# Learning binder design on a CinA C-terminal domain-containing protein

The target is a CinA C-terminal domain-containing protein from Pseudomonadota.

Target sequence: MNKCCQLLAKKKLKVTFIESASAGYLAYHFSLNKNSGDILNGSLVCYDANLKVSILKISKKFLEKYSPESAEVTEQLVLKAKQIIDSDIFVGCTGLLKRGGSETKEKPVGTFFYCISYQNKLHHYRCVFNGTKKKKLEQLSRAISQSIIEVVKQK

Starting binder sequence: MWKEIYDASSREELEKNMELLEDKIKGAEIISEENYEDIDGIEVSQLTFRRIDEKGRLIPVFVNALDPDEELLEALKELKELVEANQ

All structures and binding effects here are computed rather than measured, and they could be mistaken.

## Trial 1: K3R

Problem: Should K3R be considered a gain-of-binding variant relative to the reference, the best design so far and for now the starting binder?

Solution: No, predicted binding is about neutral, and the mutation is set aside. Lys3, in the binder's first strand, forms backbone hydrogen bonds with the target's His124 and Arg126, rests against Tyr125 and makes a salt bridge with Glu150. Arginine, also long and positive, reproduces all of this.

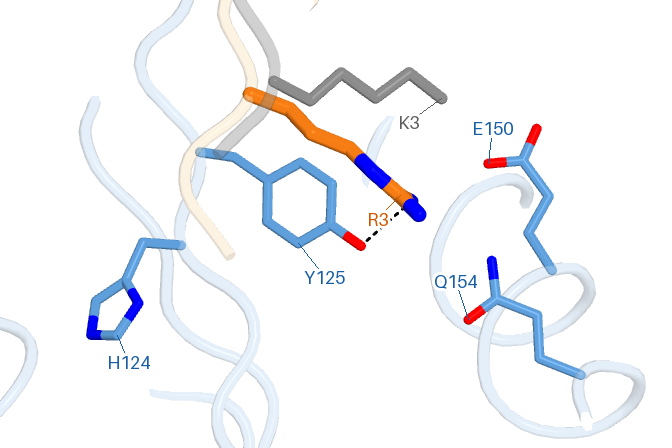
K3R near the target's His124, Tyr125, Glu150 and Gln154, with the old side chain gray, the new one orange and target residues blue. Only one of the repeated predictions is pictured each time, with dashes for its possible hydrogen bonds; the text follows the consensus of the predictions, so the two can differ.

## Trial 2: D7N

Problem: Would you expect D7N to help this binder engage the target?

Solution: Yes, it is predicted to help greatly, and the variant becomes the reference. Asp7, further along the first strand, hydrogen bonds through its backbone to the target's Val128 and Asn130 and lies against Phe129. Asn7 keeps these contacts and adds a hydrogen bond to Gln139 on a target helix. A likely explanation is that the neutral amide can donate a hydrogen bond, unlike a carboxylate, and costs less to shield from water.

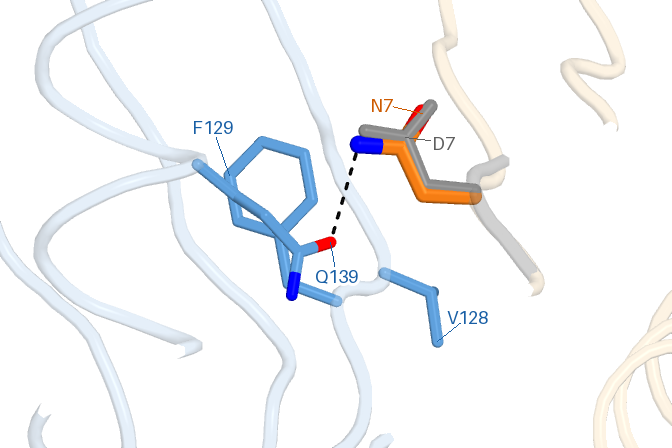
D7N with the target's Val128, Phe129 and Gln139.

## Trial 3: E4Y, N7E, I39T

Problem: For the E4Y, N7E, I39T variant, indicate the direction of any change in binding to the target.

Solution: Downward: predicted binding deteriorates sharply, so the reference stays. In the first strand, Glu7 trades the hydrogen bond with the target's Gln139 for a salt bridge with Arg142, while Tyr4 leans on the target's Arg126, which Glu4 only grazed. Thr39, in a binder loop, gains a hydrogen bond to the backbone of the target's Met1. Elsewhere, the binder's own Met1 loses its backbone bond to the target's Leu122. Blame cannot be assigned, although the result fits a preference for an amide over an acid at position 7.

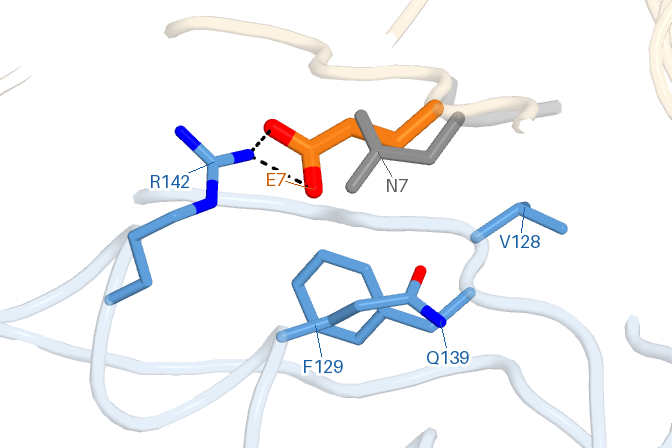
N7E with the target's Val128, Phe129, Gln139 and Arg142.

## Trial 4: N7F, K16Y, L20W, D38E

Problem: Describe how the N7F, K16Y, L20W, D38E variant binds the target compared with the reference.

Solution: It is predicted to bind far more weakly and is dropped. No reliable placement on the target emerges, so only the old contacts can guide us. Phenylalanine cannot supply Asn7's hydrogen bond to the target's Gln139. Tryptophan may be too bulky where Leu20, on the binder's first helix, fits against the target's Glu106, Pro108 and Val128. The binder's Lys16 and Asp38 make little or no contact, but no single mutation is isolated.

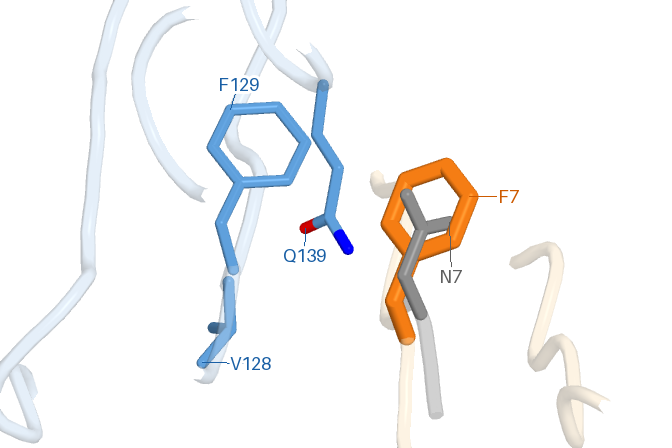
N7F with the target's Val128, Phe129 and Gln139.

## Trial 5: K3R, D23E, E43P

Problem: Comment on whether combining K3R, D23E and E43P favours or disfavours binding to the target.

Solution: It favours predicted binding, and all three mutations enter the reference. Arg3 retains its backbone bonds and its contact with the target's Tyr125, though the Glu150 salt bridge is absent here. Position 23, in the binder's first helix, and position 43, in its third strand, have no lasting target contact before or after. The contacts do not explain the gain, and K3R alone was neutral earlier.

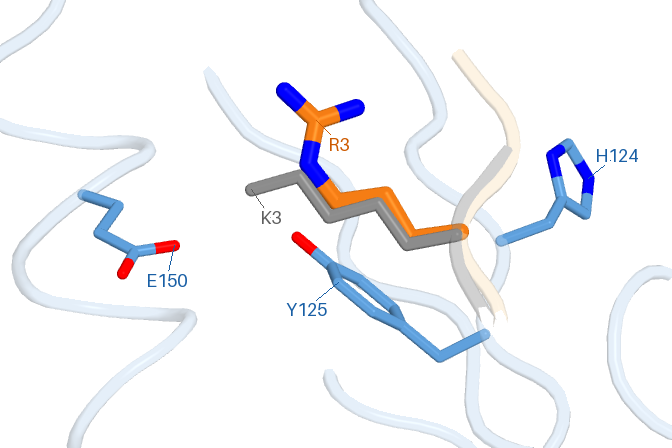
K3R with the target's His124, Tyr125 and Glu150.

## Trial 6: W2S, I5D, Y6V

Problem: Should W2S, I5D, Y6V be considered a gain-of-binding variant?

Solution: No, it loses much of its predicted binding, has no dependable bound arrangement and is discarded. All three positions lie in the binder's first strand. In the reference, Trp2 covers the target's Ala71 and His124, Tyr6 covers Val128, and Ile5 sits against Cys127 while its backbone pairs with Arg126 and Val128. Shrinking both aromatics and charging a hydrophobic position plausibly undermines the strand pairing, though their separate effects are unknown.

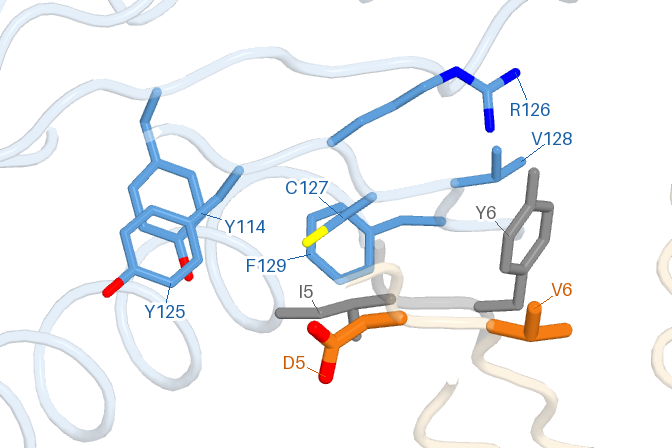
I5D and Y6V with the target's Tyr114 and Tyr125 through Phe129.

## Trial 7: L66Y

Problem: Would you expect L66Y to help this binder engage the target?

Solution: No, it is predicted to hinder engagement and is not kept. Leu66, in the binder's fourth strand, only brushes the target's Gln139, and Tyr66 brushes Arg142 instead. Such faint contacts leave the loss unexplained, although the larger ring may fit poorly beside this target helix.

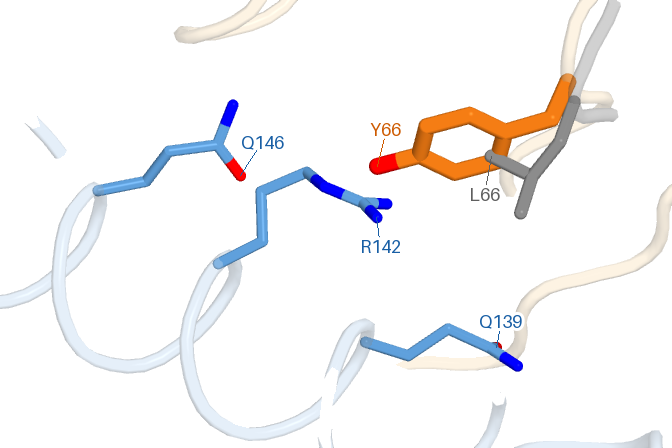
L66Y with the target's Gln139, Arg142 and Gln146.

## Trial 8: E81K

Problem: For the E81K variant, indicate the direction of any change in binding to the target.

Solution: There is essentially no directional change in predicted binding, so Glu81 remains. This position is on the binder's second helix, where neither side chain reaches the target. That distance probably explains why even a charge reversal is tolerated.

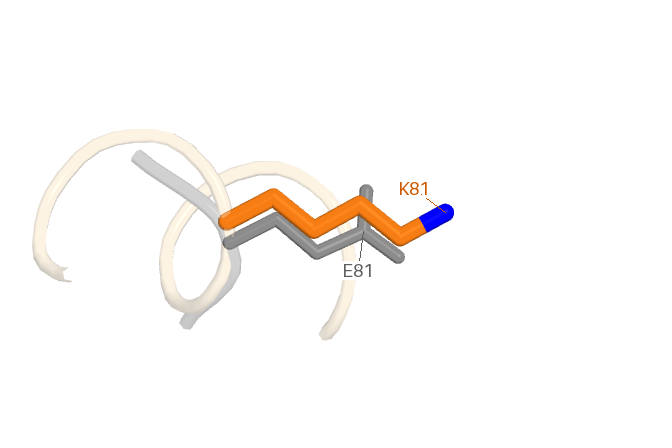
E81K, with no target residue near enough to draw.

## Trial 9: I39K

Problem: Describe how the I39K variant binds the target compared with the reference.

Solution: It binds more weakly in the prediction, and the reference is unchanged. Ile39, in a binder loop, lightly touches the target's Met1 and Arg142, whereas Lys39 lightly touches its Met1 and Asn2. The binder's Asn17 also loses a hydrogen bond to the target's Asn130. With the target's Lys3 and Arg142 nearby, another positive charge may be unwelcome.

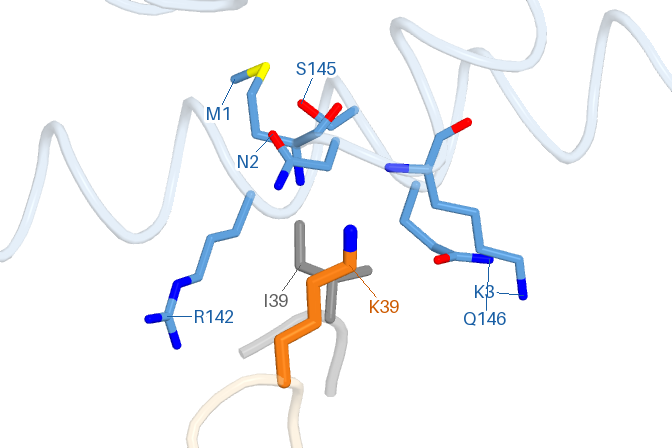
I39K with the target's Met1, Asn2, Lys3, Arg142, Ser145 and Gln146.

## Trial 10: K77R

Problem: Comment on whether K77R favours or disfavours binding to the target.

Solution: It does neither to any clear degree in the prediction, and Lys77 stays. The mutation preserves a positive charge on the binder's second helix, and neither residue makes a sustained target contact.

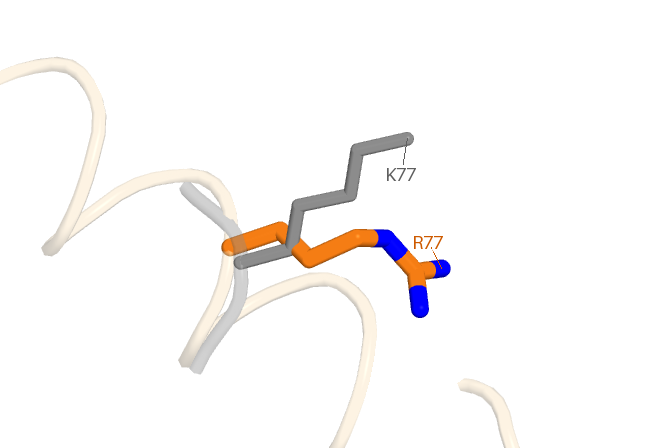
K77R, with no target residue within drawing range.

## Trial 11: S10T, N17V, L72T, E84K

Problem: Should S10T, N17V, L72T, E84K be considered a gain-of-binding variant?

Solution: No, it loses predicted binding and is set aside. Asn17, on the binder's first helix, hydrogen bonds to the target's Asn130, which valine's side chain cannot do. Binder positions 10, in a loop, and 72 and 84, in the second helix, stay clear of the target. Arg3 regains its salt bridge with the target's Glu150, evidently without compensating. The lost hydrogen bond is one possible cause, and an effect on the binder's fold is another.

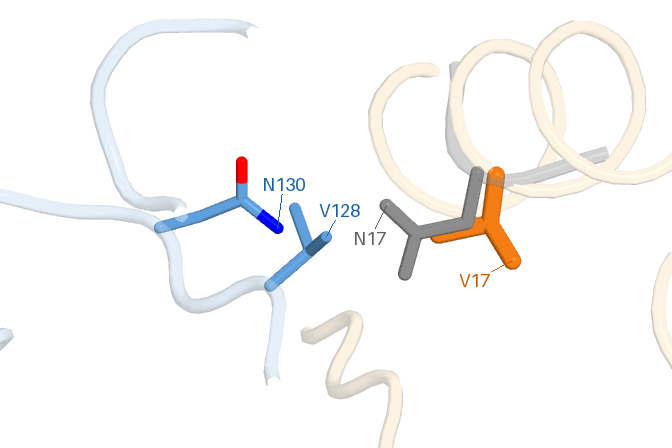
N17V with the target's Val128 and Asn130.

## Trial 12: R3L, Y6P, E13M, K24R

Problem: Would you expect R3L, Y6P, E13M and K24R together to help this binder engage the target?

Solution: No, they are predicted to hinder it severely, leaving no trustworthy bound structure, and none is kept. In the reference, the binder's Arg3 and Tyr6 lie against the target's Tyr125 and Val128. On the binder's first helix, Glu13 touches the target's Asn130, and Lys24 sits near the similarly charged Arg126, a mismatch that arginine would preserve. Proline is a natural suspect because it lacks a backbone amide hydrogen and distorts strands, but it is not tested alone.

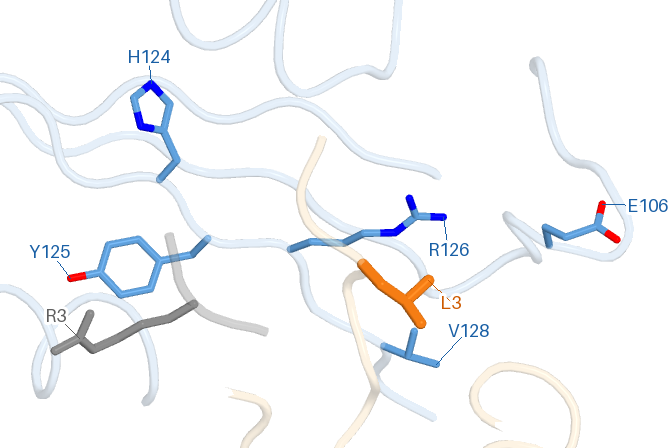
R3L, overlaid on the earlier design's pose, with the target's Glu106, His124, Tyr125, Arg126 and Val128.

## Trial 13: I39S, R51F, P60T, K77R

Problem: For the I39S, R51F, P60T, K77R variant, indicate the direction of any change in binding to the target.

Solution: Upward: predicted binding improves, and this variant becomes the reference. Ser39 skims the target's Met1 and Arg142 just as isoleucine did. Binder positions 51 and 60, in the third and fourth strands, and 77 remain out of contact.

The differences appear elsewhere. The binder's Arg3 bridges to the target's Glu150, and Glu4 settles against Arg126, while Trp2 leaves Ala71 and Asn17 lets go of Asn130. The binder may be seated slightly better, but no single mutation earns the credit, and K77R alone was neutral.

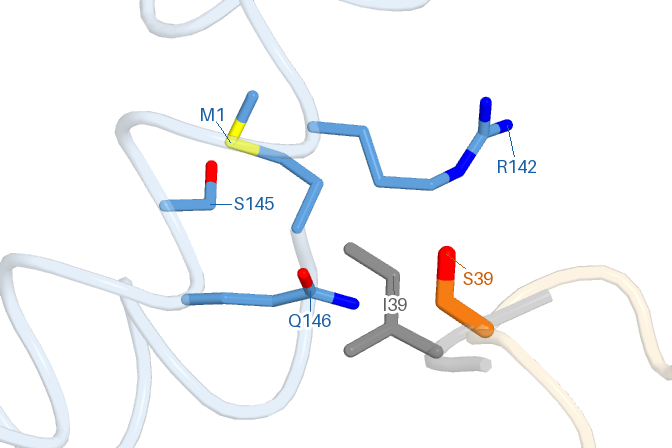
I39S with the target's Met1, Arg142, Ser145 and Gln146.

## Trial 14: L20N

Problem: Describe how the L20N variant binds the target compared with the reference.

Solution: It is predicted to bind far more weakly, so Leu20 stays. Leucine nestles against the target's Glu106, Pro108 and Val128. Asparagine instead hydrogen bonds to the target's Arg126 and to the backbone of Lys105 and Glu106, and the binder's Glu4, Tyr6 and Asn17 gain polar contacts too. These apparently cannot replace well-fitted hydrophobic packing, perhaps because polar groups must give up bonds to water to form them.

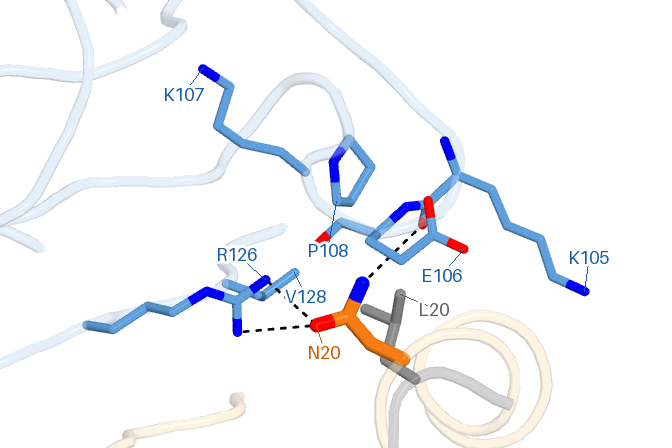
L20N with the target's Lys105 through Pro108, Arg126 and Val128.

## Trial 15: S10N

Problem: Comment on whether S10N favours or disfavours binding to the target.

Solution: It does neither, as predicted binding is about the same, and Ser10 is retained. One small polar residue replaces another in a binder loop, and neither holds on to the target.

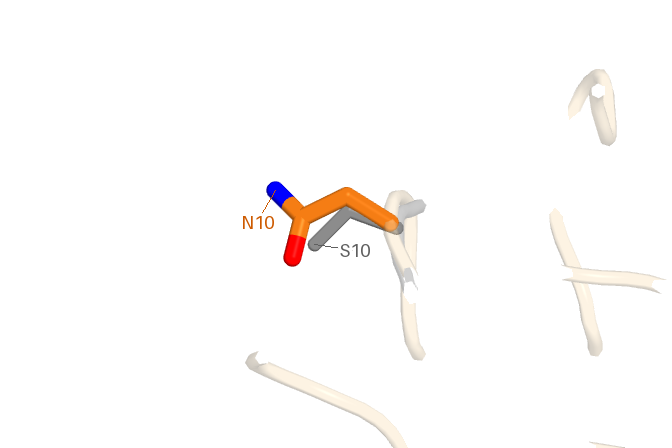
S10N, with no target residue close enough to show.

## Trial 16: S10N, Q46R, Q87R

Problem: Should S10N, Q46R, Q87R be considered a gain-of-binding variant?

Solution: No, it suffers a large predicted loss and is dropped. Binder positions 10 and 87 stay off the target, while Arg46, in the third strand, newly grazes the target's Glu150. The binder's Arg3 loses its salt bridge to that glutamate, and the binder's Met1 loses contact with the target's Leu122 and His123, although Ser39 gains a hydrogen bond to the target's Met1 backbone. Since S10N alone is neutral, suspicion falls on the new arginines. Arg46 may disturb the start of the paired strand.

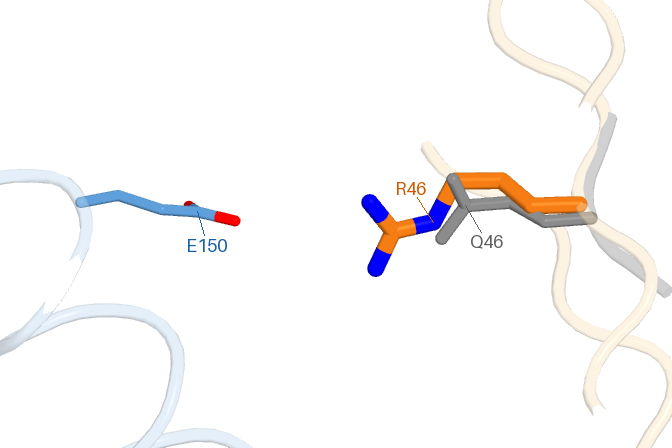
Q46R with the target's Glu150.

## Trial 17: M1L, R3E, E13D

Problem: Would you expect M1L, R3E and E13D together to help this binder engage the target?

Solution: No, they are predicted to hinder engagement, and the reference stands. The binder adopts a different pose. Its Met1 paired with the target's Leu122 and His124 and rested on His123, but Leu1 merely skirts Lys105 and Glu106. Glu3 abandons the target strand for Pro108, and Asp13 lacks Glu13's contact with the target's Asn130. Repulsion between Glu3 and the target's Glu150 could contribute to the shift, though the mutations are not separated.

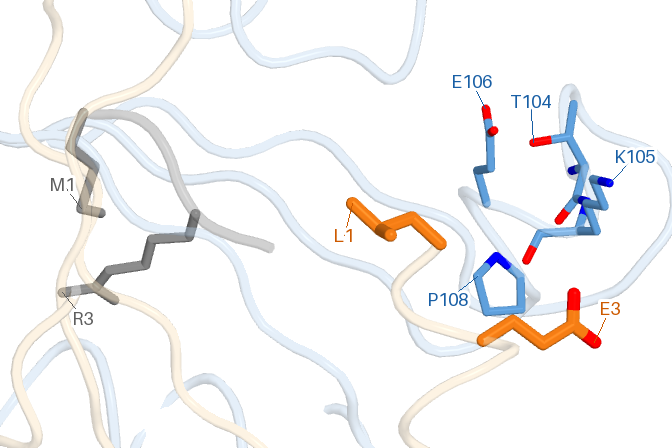
M1L and R3E, with the old binder overlaid on the new pose, beside the target's Thr104, Lys105, Glu106 and Pro108.

## The final design

The best design overall comes from trial 13 and carries K3R, D7N, D23E, I39S, E43P, R51F, P60T and K77R. It is predicted to bind far better than the starting binder, with an interface modelled with confidence.

Final sequence: MWREIYNASSREELEKNMELLEEKIKGAEIISEENYEDSDGIPVSQLTFRFIDEKGRLITVFVNALDPDEELLEALRELKELVEANQ

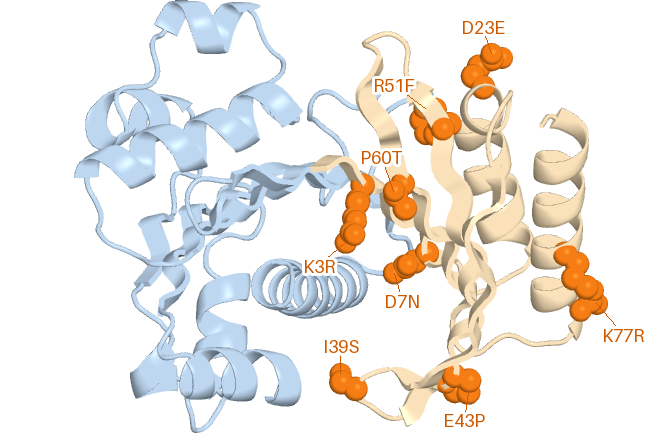
The whole final complex, with the target pale blue, the binder pale orange and side chains that differ from the start as orange spheres.

## What this target wants from a binder

The predictions favour a binder whose residues 1 to 7 pair, backbone to backbone, with the target strand from Leu122 to Phe129. Single mutations give the clearest lessons. Position 7 does best with a neutral amide that reaches the target's Gln139, and position 20 with a hydrophobic side chain of leucine's size against Pro108 and Val128. Position 3 accepts lysine or arginine near the target's Tyr125 and Glu150.

With less direct evidence, the predictions favour keeping the binder's Met1, Trp2, Ile5 and Tyr6 as hydrophobic cover for the target strand. Acidic residues at binder positions 38 and 40 complement the target's Arg142 in the final model.

The predictions disfavour asparagine at binder position 20, lysine at 39 and tyrosine at 66. Combined mutations also caution against proline in the pairing strand, acids at 3, 5 or 7, bulky aromatics at 7 or 20, and arginine at 46. Extra polar contacts do not by themselves improve predicted binding, particularly when they replace hydrophobic packing.